The starting design is a nanobody that sits on a largely helical face of its target, a molybdate transport system regulatory protein from Marinilabiliales. All structures and binding effects here are inferred by computation, not observed.

Target sequence: MTRPFNVTGSLEIYKGGECFLDTKRIALLKLIKDKGSINSASKELKMSYQQAWHYIKSMNELSPLPVIVKQRGGSNGGGTMVTRYGERIIREFEALVEKHDAFKDQVDESLWLCKF

Starting design: EVQLVESGGGVVQPGRSLRLSCAASGFTISGFAMHWVRQAPGKGLEWIGNIYSNGYTNYNPSLKSLVTISRDDSTNTLYLQMNSLRAEDTAIYYCARSLSPFGVSILRNIGEVSWGKGTLVTVSS

Here is the predicted structure of the unmutated complex.
Amino acid sequence: MTRPFNVTGSLEIYKGGECFLDTKRIALLKLIKDKGSINSASKELKMSYQQAWHYIKSMNELSPLPVIVKQRGGSNGGGTMVTRYGERIIREFEALVEKHDAFKDQVDESLWLCKF
Amino acid sequence: EVQLVESGGGVVQPGRSLRLSCAASGFTISGFAMHWVRQAPGKGLEWIGNIYSNGYTNYNPSLKSLVTISRDDSTNTLYLQMNSLRAEDTAIYYCARSLSPFGVSILRNIGEVSWGKGTLVTVSS
């Protein structure tokens, strides 16, 4: 394990040269979905509130449908929620990650360099 | 707050099986990639495997035939089943939540990972 070469990498999805989705943006969406709060999600990511809003704004602008919206009126007043479309893009991105990980495993097993 | 508590460790004889548990609180376990990692005495961290949000698993190739990761969403608990244990499997076993969806990368992004305290497994005659 500690000796063999292995293939590594990450996934980012771009629209016209601007980043739409990456690891950090997906983590932010998942934490907002879990916590119901941008403030709580940003703290857990050790990300400033302003940076979190920048990511949210960017994703919404690049997306054909809103990813995150303000939720009006509730037991605790307004808040922020991940839309059904936002949940779909989380699932789609994670499905790509699974395939990407599987591909890297196949390459590690077959790549001449990784056998040495 | 996020907490992960491992249990099920102890002394076992070679060739036996052992199931470790990781009770999670402060988040919904099925919403995140969950990992098992171990550290043998005097060694670095070794990634065992993960279970993705959708339930699919990915394993360290050297351990794949010996381990199974599963999750019970109703109890918010992660499991590691280990079979045919050997002396070299003696280690502290940690469960971890990663904010990254990728498998082995958990060892490169420690700051975005929530760790349990670990449970010791000793494989000894």
């Amino acid at each position: 394990m500690t000796r063999p070469f292995n293939v590594t990498g990450s996934l980012e999805i771009y629209k016209g040269g601007e980043c739409f989705l990456d690891t950090k943006r997906i983590a932010l969406l998942k934490l907002i979905k879990d916590k119901g709060s941008i403030n709580s999600a940003s703290k857990e990511l050790k990300m400033s509130y302003q940076q979190a809003w920048h990511y949210i704004k960017s994703m919404n602008e690049l997306s054909p449908l809103p990813v995150i919206v303000k939720q009006r009126g509730g037991s605790n007043g307004g808040g922020t929620m991940v839309t059904r479309y936002g949940e779909r893009i989380i699932r789609e991105f994670e499905a790509l990650v699974e395939k990407h990980d599987a591909f890297k495993d196949q390459v590690d097993e077959s790549l001449w360099l990784c056998k040495f | 707050e996020v907490q992960l508590v491992e249990s099920g460790g102890g002394v076992v004889q070679p060739g036996r099986s052992l199931r470790l548990s990781c009770a999670a609180s402060g988040f919904t376990i099925s919403g995140f990639a969950m990992h098992w990692v171990r550290q043998a005495p005097g060694k670095g961290l070794e990634w065992i495997g993960n279970i993705y949000s959708n339930g699919y698993t990915n394993y360290n190739p050297s351990l794949k035939s010996l381990v199974t990761i599963s999750r019970d969403d109703s109890t918010n608990t992660l499991y590691l089943q280990m079979n045919s244990l050997r002396a070299e499997d003696t280690a502290i076993y940690y469960c971890a939540r990663s904010l990254s969806p990728f498998g082995v990368s958990i060892l490169r992004n420690i700051g975005e990972v929530s760790w349990g305290k670990g449970t010791l497994v000793t494989v000894s005659s």

Numbering runs sequentially along each chain. In CDR1, G26, T28, G31 and F32 meet the target between K30 and K35. In CDR2, Y52, N54 and Y56 gather around target E98. CDR3 lays L99, P101 and F102 against mostly nonpolar residues, while its R97 and E112 form salt bridges with target E44 and K24.

## Mutant 1: F32L

The predicted binding outlook for F32L is strongly negative. Binder F32 rests against target K30, L31 and D34, whereas the mutant cannot be placed reliably. Leucine keeps the hydrophobicity but probably cannot replace the ring's broad, flat surface.

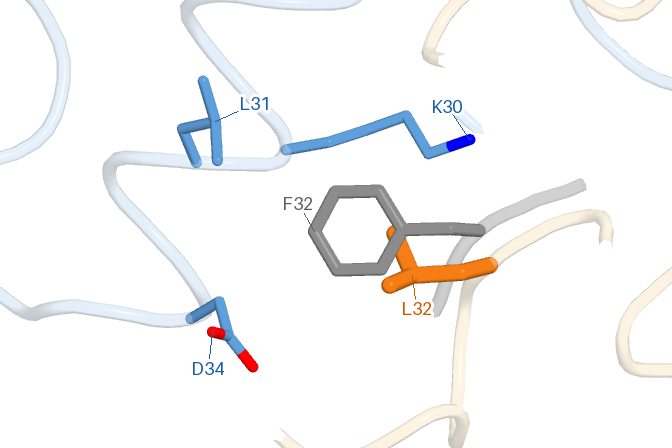
F32L overlaid on the earlier pose beside target K30, L31 and D34, with the old side chain gray, the new one orange and target residues blue. Dashes in these pictures mark polar contacts in a single prediction; the text counts only contacts that most of the models share.

## Mutant 2: P101G

The P101G mutant is expected to bind about as well as the starting design, which is retained. Glycine gives up proline's contacts with target F93 and V97, and binder F102 leaves target S10 and L11. The contacts do not explain why these losses cost so little.

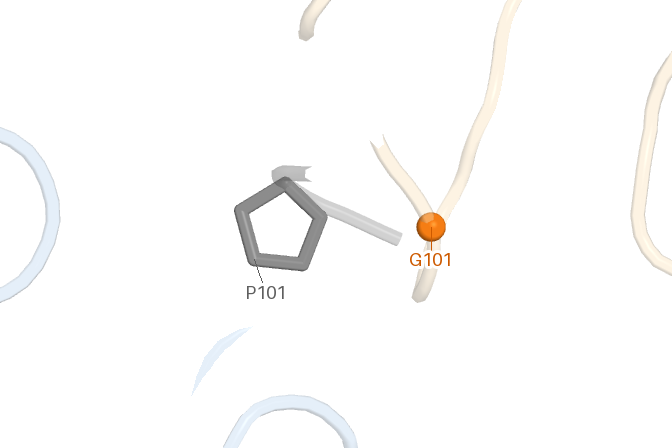
P101G, with the old binder overlaid on the new pose and no target residue near enough to draw.

## Mutant 3: P101R

P101R makes a far poorer predicted binder than the starting design. No dependable pose emerges. Since glycine is tolerated, the likely problem is fitting a long, charged side chain beside nonpolar target F93 and V97.

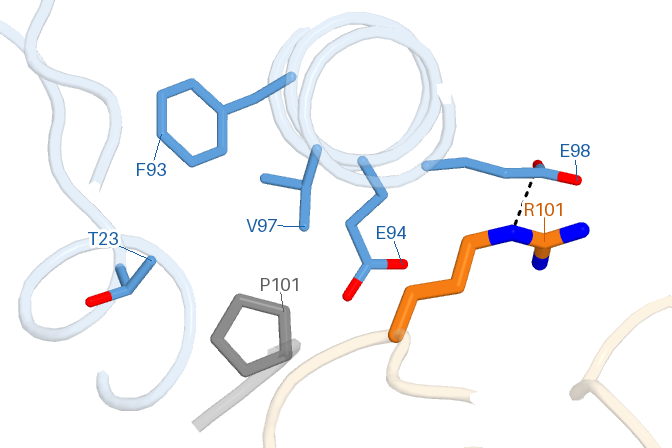
P101R with target T23, F93, E94, V97 and E98.

## Mutant 4: S53K/Y56R

Once S53K/Y56R is in the sequence, predicted affinity falls steeply. Binder S53 originally grazes target K30 and E94, and Y56 lies against target E98. Positive charges might seem to suit those glutamates, yet the mutant's placement is uncertain, and neither substitution can be blamed alone.

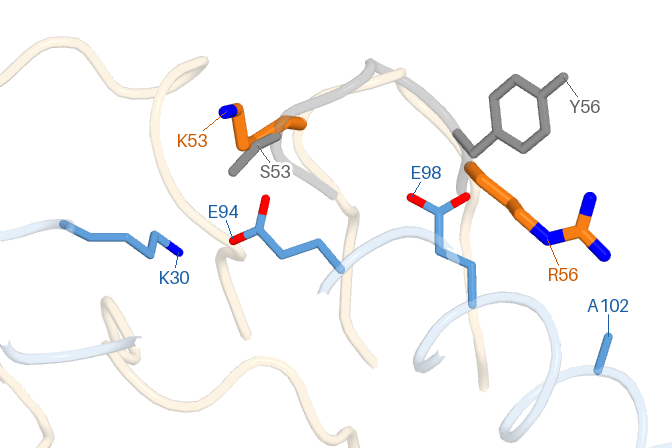
S53K/Y56R with target K30, E94, E98 and A102.

## Mutant 5: G31I

For G31I, the computed binding outlook is positive. Isoleucine keeps the backbone hydrogen bond to target K30 and adds packing against K30, K33 and D34. Even charged residues offer carbon surface, and covering it probably helps. Binder R108 also gains a hydrogen bond to target N6. This becomes the best design so far.

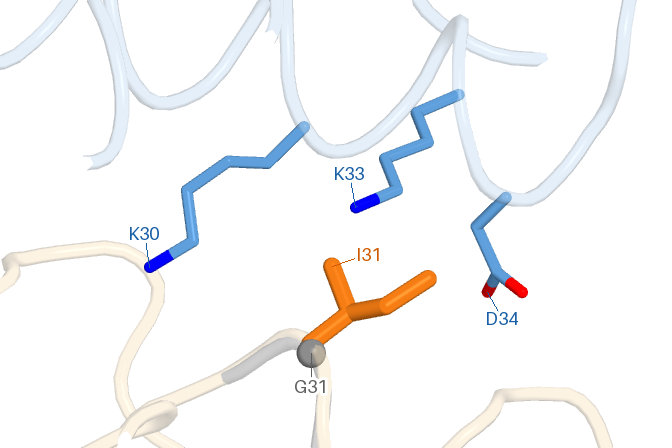
G31I with target K30, K33 and D34.

## Mutant 6: Y52N

The Y52N mutant is predicted to bind less tightly than the best design so far. Tyrosine lies against target E98 and hydrogen-bonds to D101, while the shorter asparagine bonds only to E98. Binder N54 also loses its bond to that glutamate, so the exchange seems to cost more than it returns.

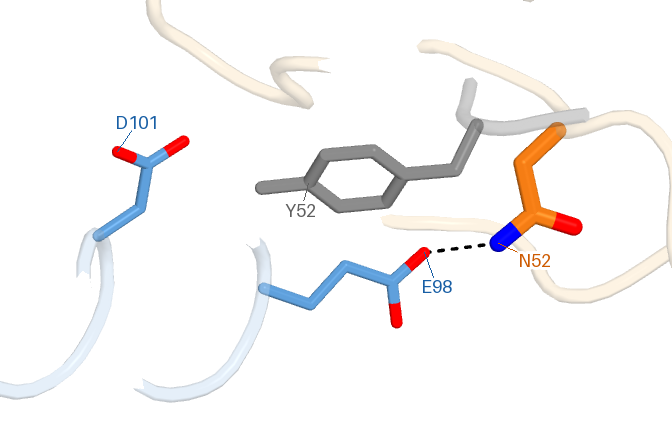
Y52N with target E98 and D101.

## Mutant 7: F32W/R97H

With F32W/R97H, the nanobody is modelled as a much poorer binder, with no trustworthy pose. Tryptophan may be too large for phenylalanine's place against target K30, L31 and D34. Histidine, shorter and mostly neutral, is unlikely to preserve arginine's salt bridge to target E44. Either or both could be responsible.

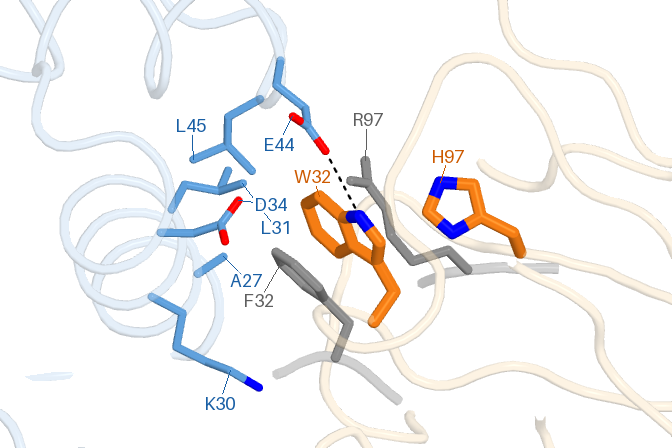
F32W/R97H with target A27, K30, L31, D34, E44 and L45.

## Mutant 8: G103S/E112L

With G103S/E112L in place, predicted affinity is essentially unchanged, and neither substitution is kept. Serine retains the backbone hydrogen bond to target D101 and adds a side-chain bond. Binder E112 by now only brushes target K24, and leucine is similarly marginal near target T23 and L45. The effects may be small or may cancel.

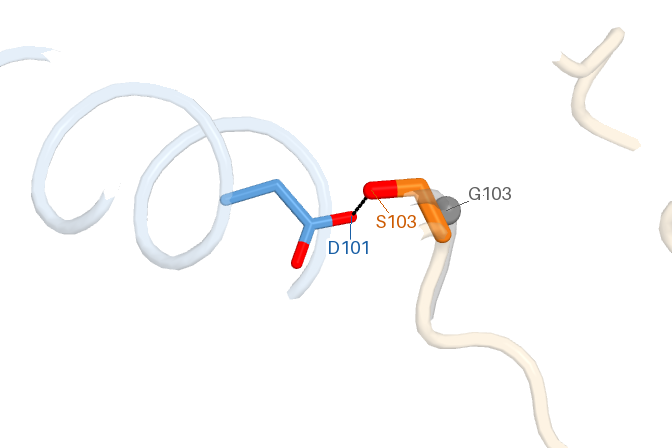
G103S with target D101.

## Mutant 9: A33W

The modelled binding outlook for A33W is negative. Alanine scarcely reaches target K30, while tryptophan presses against K30 and E94. However, binder F102 loses its packing with target L11, V97 and H100, suggesting that bulk in one loop can unseat another.

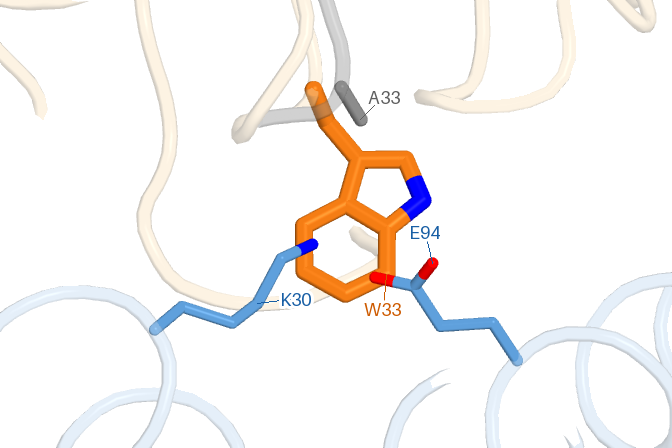
A33W with target K30 and E94.

## Mutant 10: S53F

The S53F mutant is expected to bind more weakly than the best design so far. Serine's hydrogen bond to target E94 gives way to a backbone bond and packing against I90, R91 and E94. A small hydroxyl may suit that carboxylate better than a ring that screens it from water.

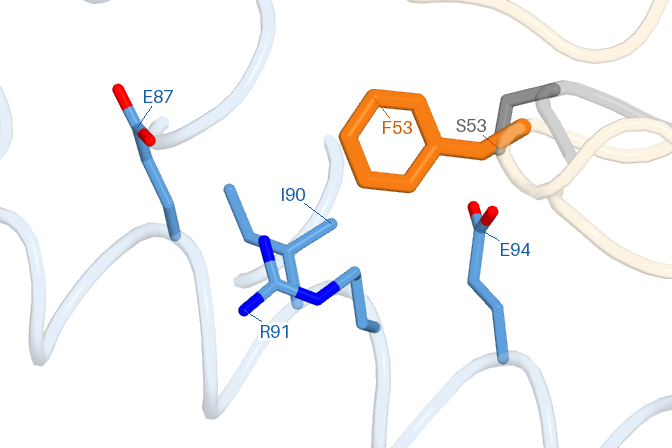
S53F with target E87, I90, R91 and E94.

## Mutant 11: V104R

V104R yields a better predicted binder. Valine only skims target D101 and D105, but arginine forms salt bridges with D105 and D108. Its reach and charge appear to suit these aspartates, a helical turn apart, outweighing the loss of binder R108's bond to target N6. V104R joins G31I in the best design so far.

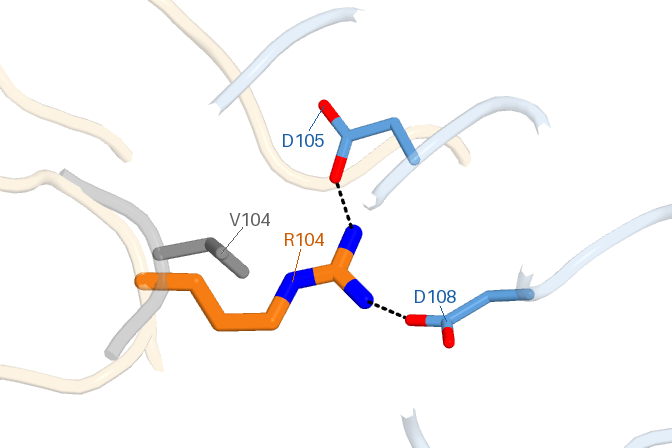
V104R with target D105 and D108.

## Mutant 12: S100V

Once S100V is introduced, computed affinity is lower. Serine has no consistent target partner, while valine meets target T23 and V97. But the pose shifts, and binder Y52, N54 and Y56 lose contacts with target D101 or E98. The local gain apparently comes at CDR2's expense.

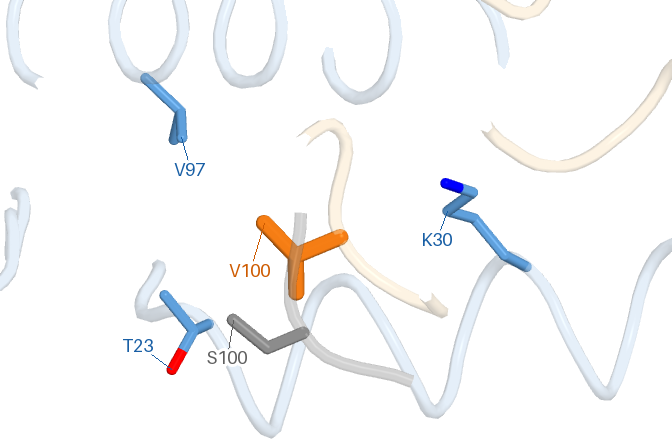
S100V with target T23, K30 and V97.

## Mutant 13: F27Y

The predicted binding outlook for F27Y is unfavorable. Both rings make only glancing contact with target D34. Although new contacts form elsewhere, binder I31 loses packing with target K30 and K33, and binder F32 with target D34. The added hydroxyl may act indirectly, altering how CDR1 sits.

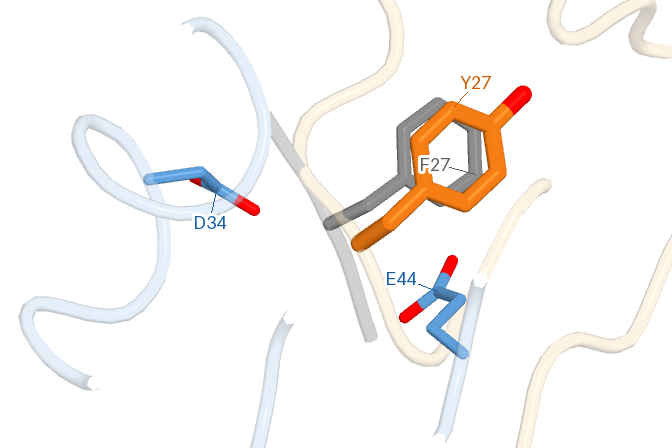
F27Y with target D34 and E44.

## Mutant 14: F32D

The F32D mutant is expected to bind far less tightly than the best design so far. Its placement is unresolved. Aspartate removes the ring that covers target K30, L31 and D34, and probably brings a repelling charge near D34.

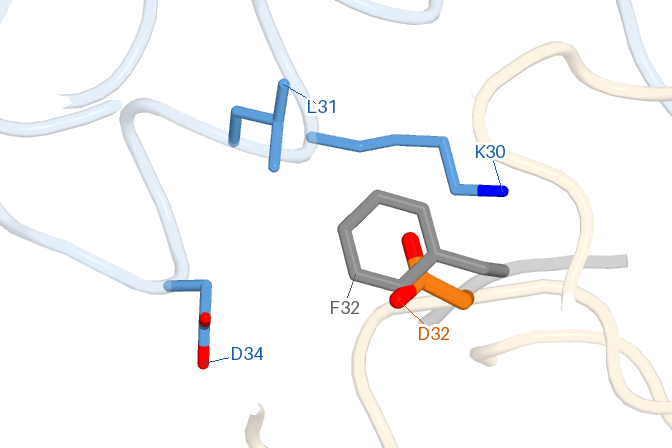
F32D with target K30, L31 and D34.

## Mutant 15: N54S/Y56S

N54S/Y56S makes a stronger predicted binder and is carried forward. Binder position 54 keeps a hydrogen bond to target E98, position 56 trades packing for another, and binder P101 gains contact with target E94. Small hydroxyls seem to fit well around E98, though the credit belongs to the pair.

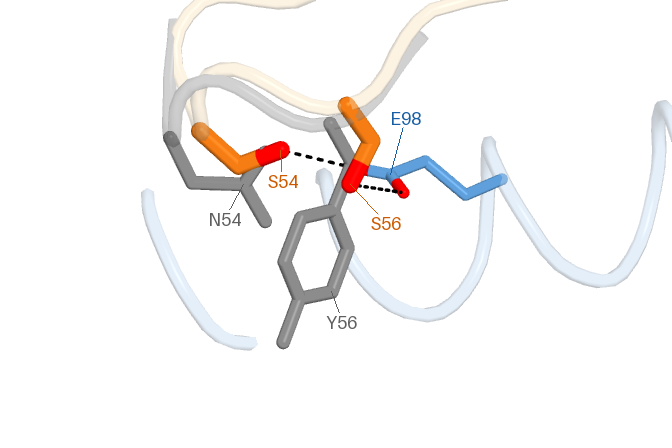
N54S/Y56S with target E98.

## Mutant 16: I31D/S56D

With I31D/S56D in the sequence, predicted affinity is much lower. Binder D31 gains a salt bridge to target K33 but gives up isoleucine's packing and sits near negatively charged D34. Binder D56 loses the bond to target E98, the pose shifts, and binder Y52, S53 and S54 lose hydrogen bonds too. Repulsion at either site is plausible.

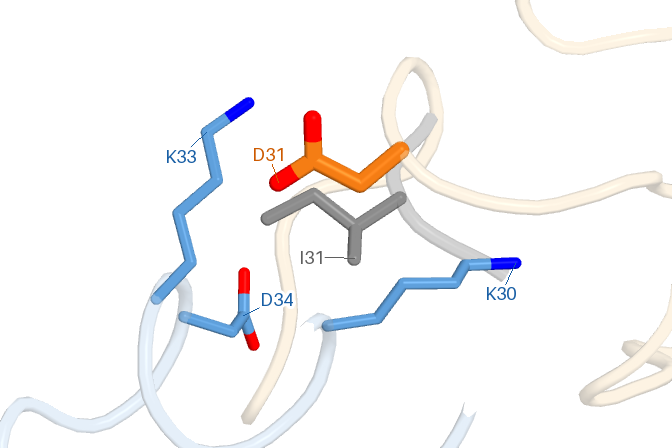
I31D with target K30, K33 and D34.

## What this target wants

The best design overall carries G31I/N54S/Y56S/V104R. It has a confidently modelled interface and is predicted to bind far better than the start.

Final design: EVQLVESGGGVVQPGRSLRLSCAASGFTISIFAMHWVRQAPGKGLEWIGNIYSSGSTNYNPSLKSLVTISRDDSTNTLYLQMNSLRAEDTAIYYCARSLSPFGRSILRNIGEVSWGKGTLVTVSS

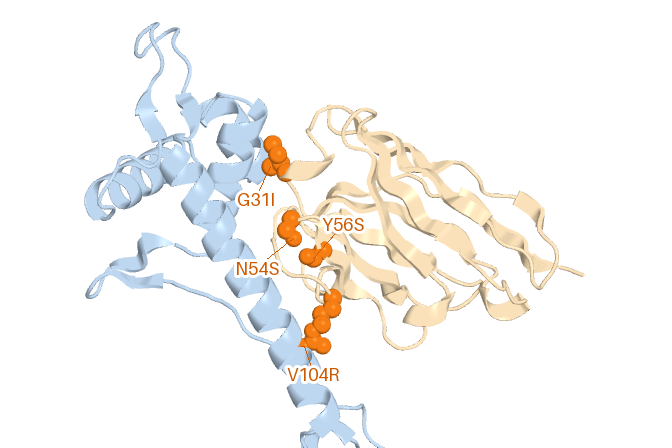
The final complex, with the target pale blue, the binder pale orange and the side chains that differ from the start as orange spheres.

Against target K30 to D34, the predictions favor hydrophobic packing from isoleucine at binder position 31 and phenylalanine at 32. Along the acidic helix from target E94 to D108, they favor tyrosine at binder 52, small hydrogen-bonding serines at 53, 54 and 56, and arginine at 104. Binder R97, L99 and F102 supply a further salt bridge and nonpolar packing, though none is varied alone.

The predictions disfavor replacing binder F32, adding a hydroxyl at 27, adding bulk at 33, 53 or 100, and placing arginine at 101. Paired acids at 31 and 56, or paired bases at 53 and 56, also fare poorly. New contacts appear most useful when they leave all three loops seated.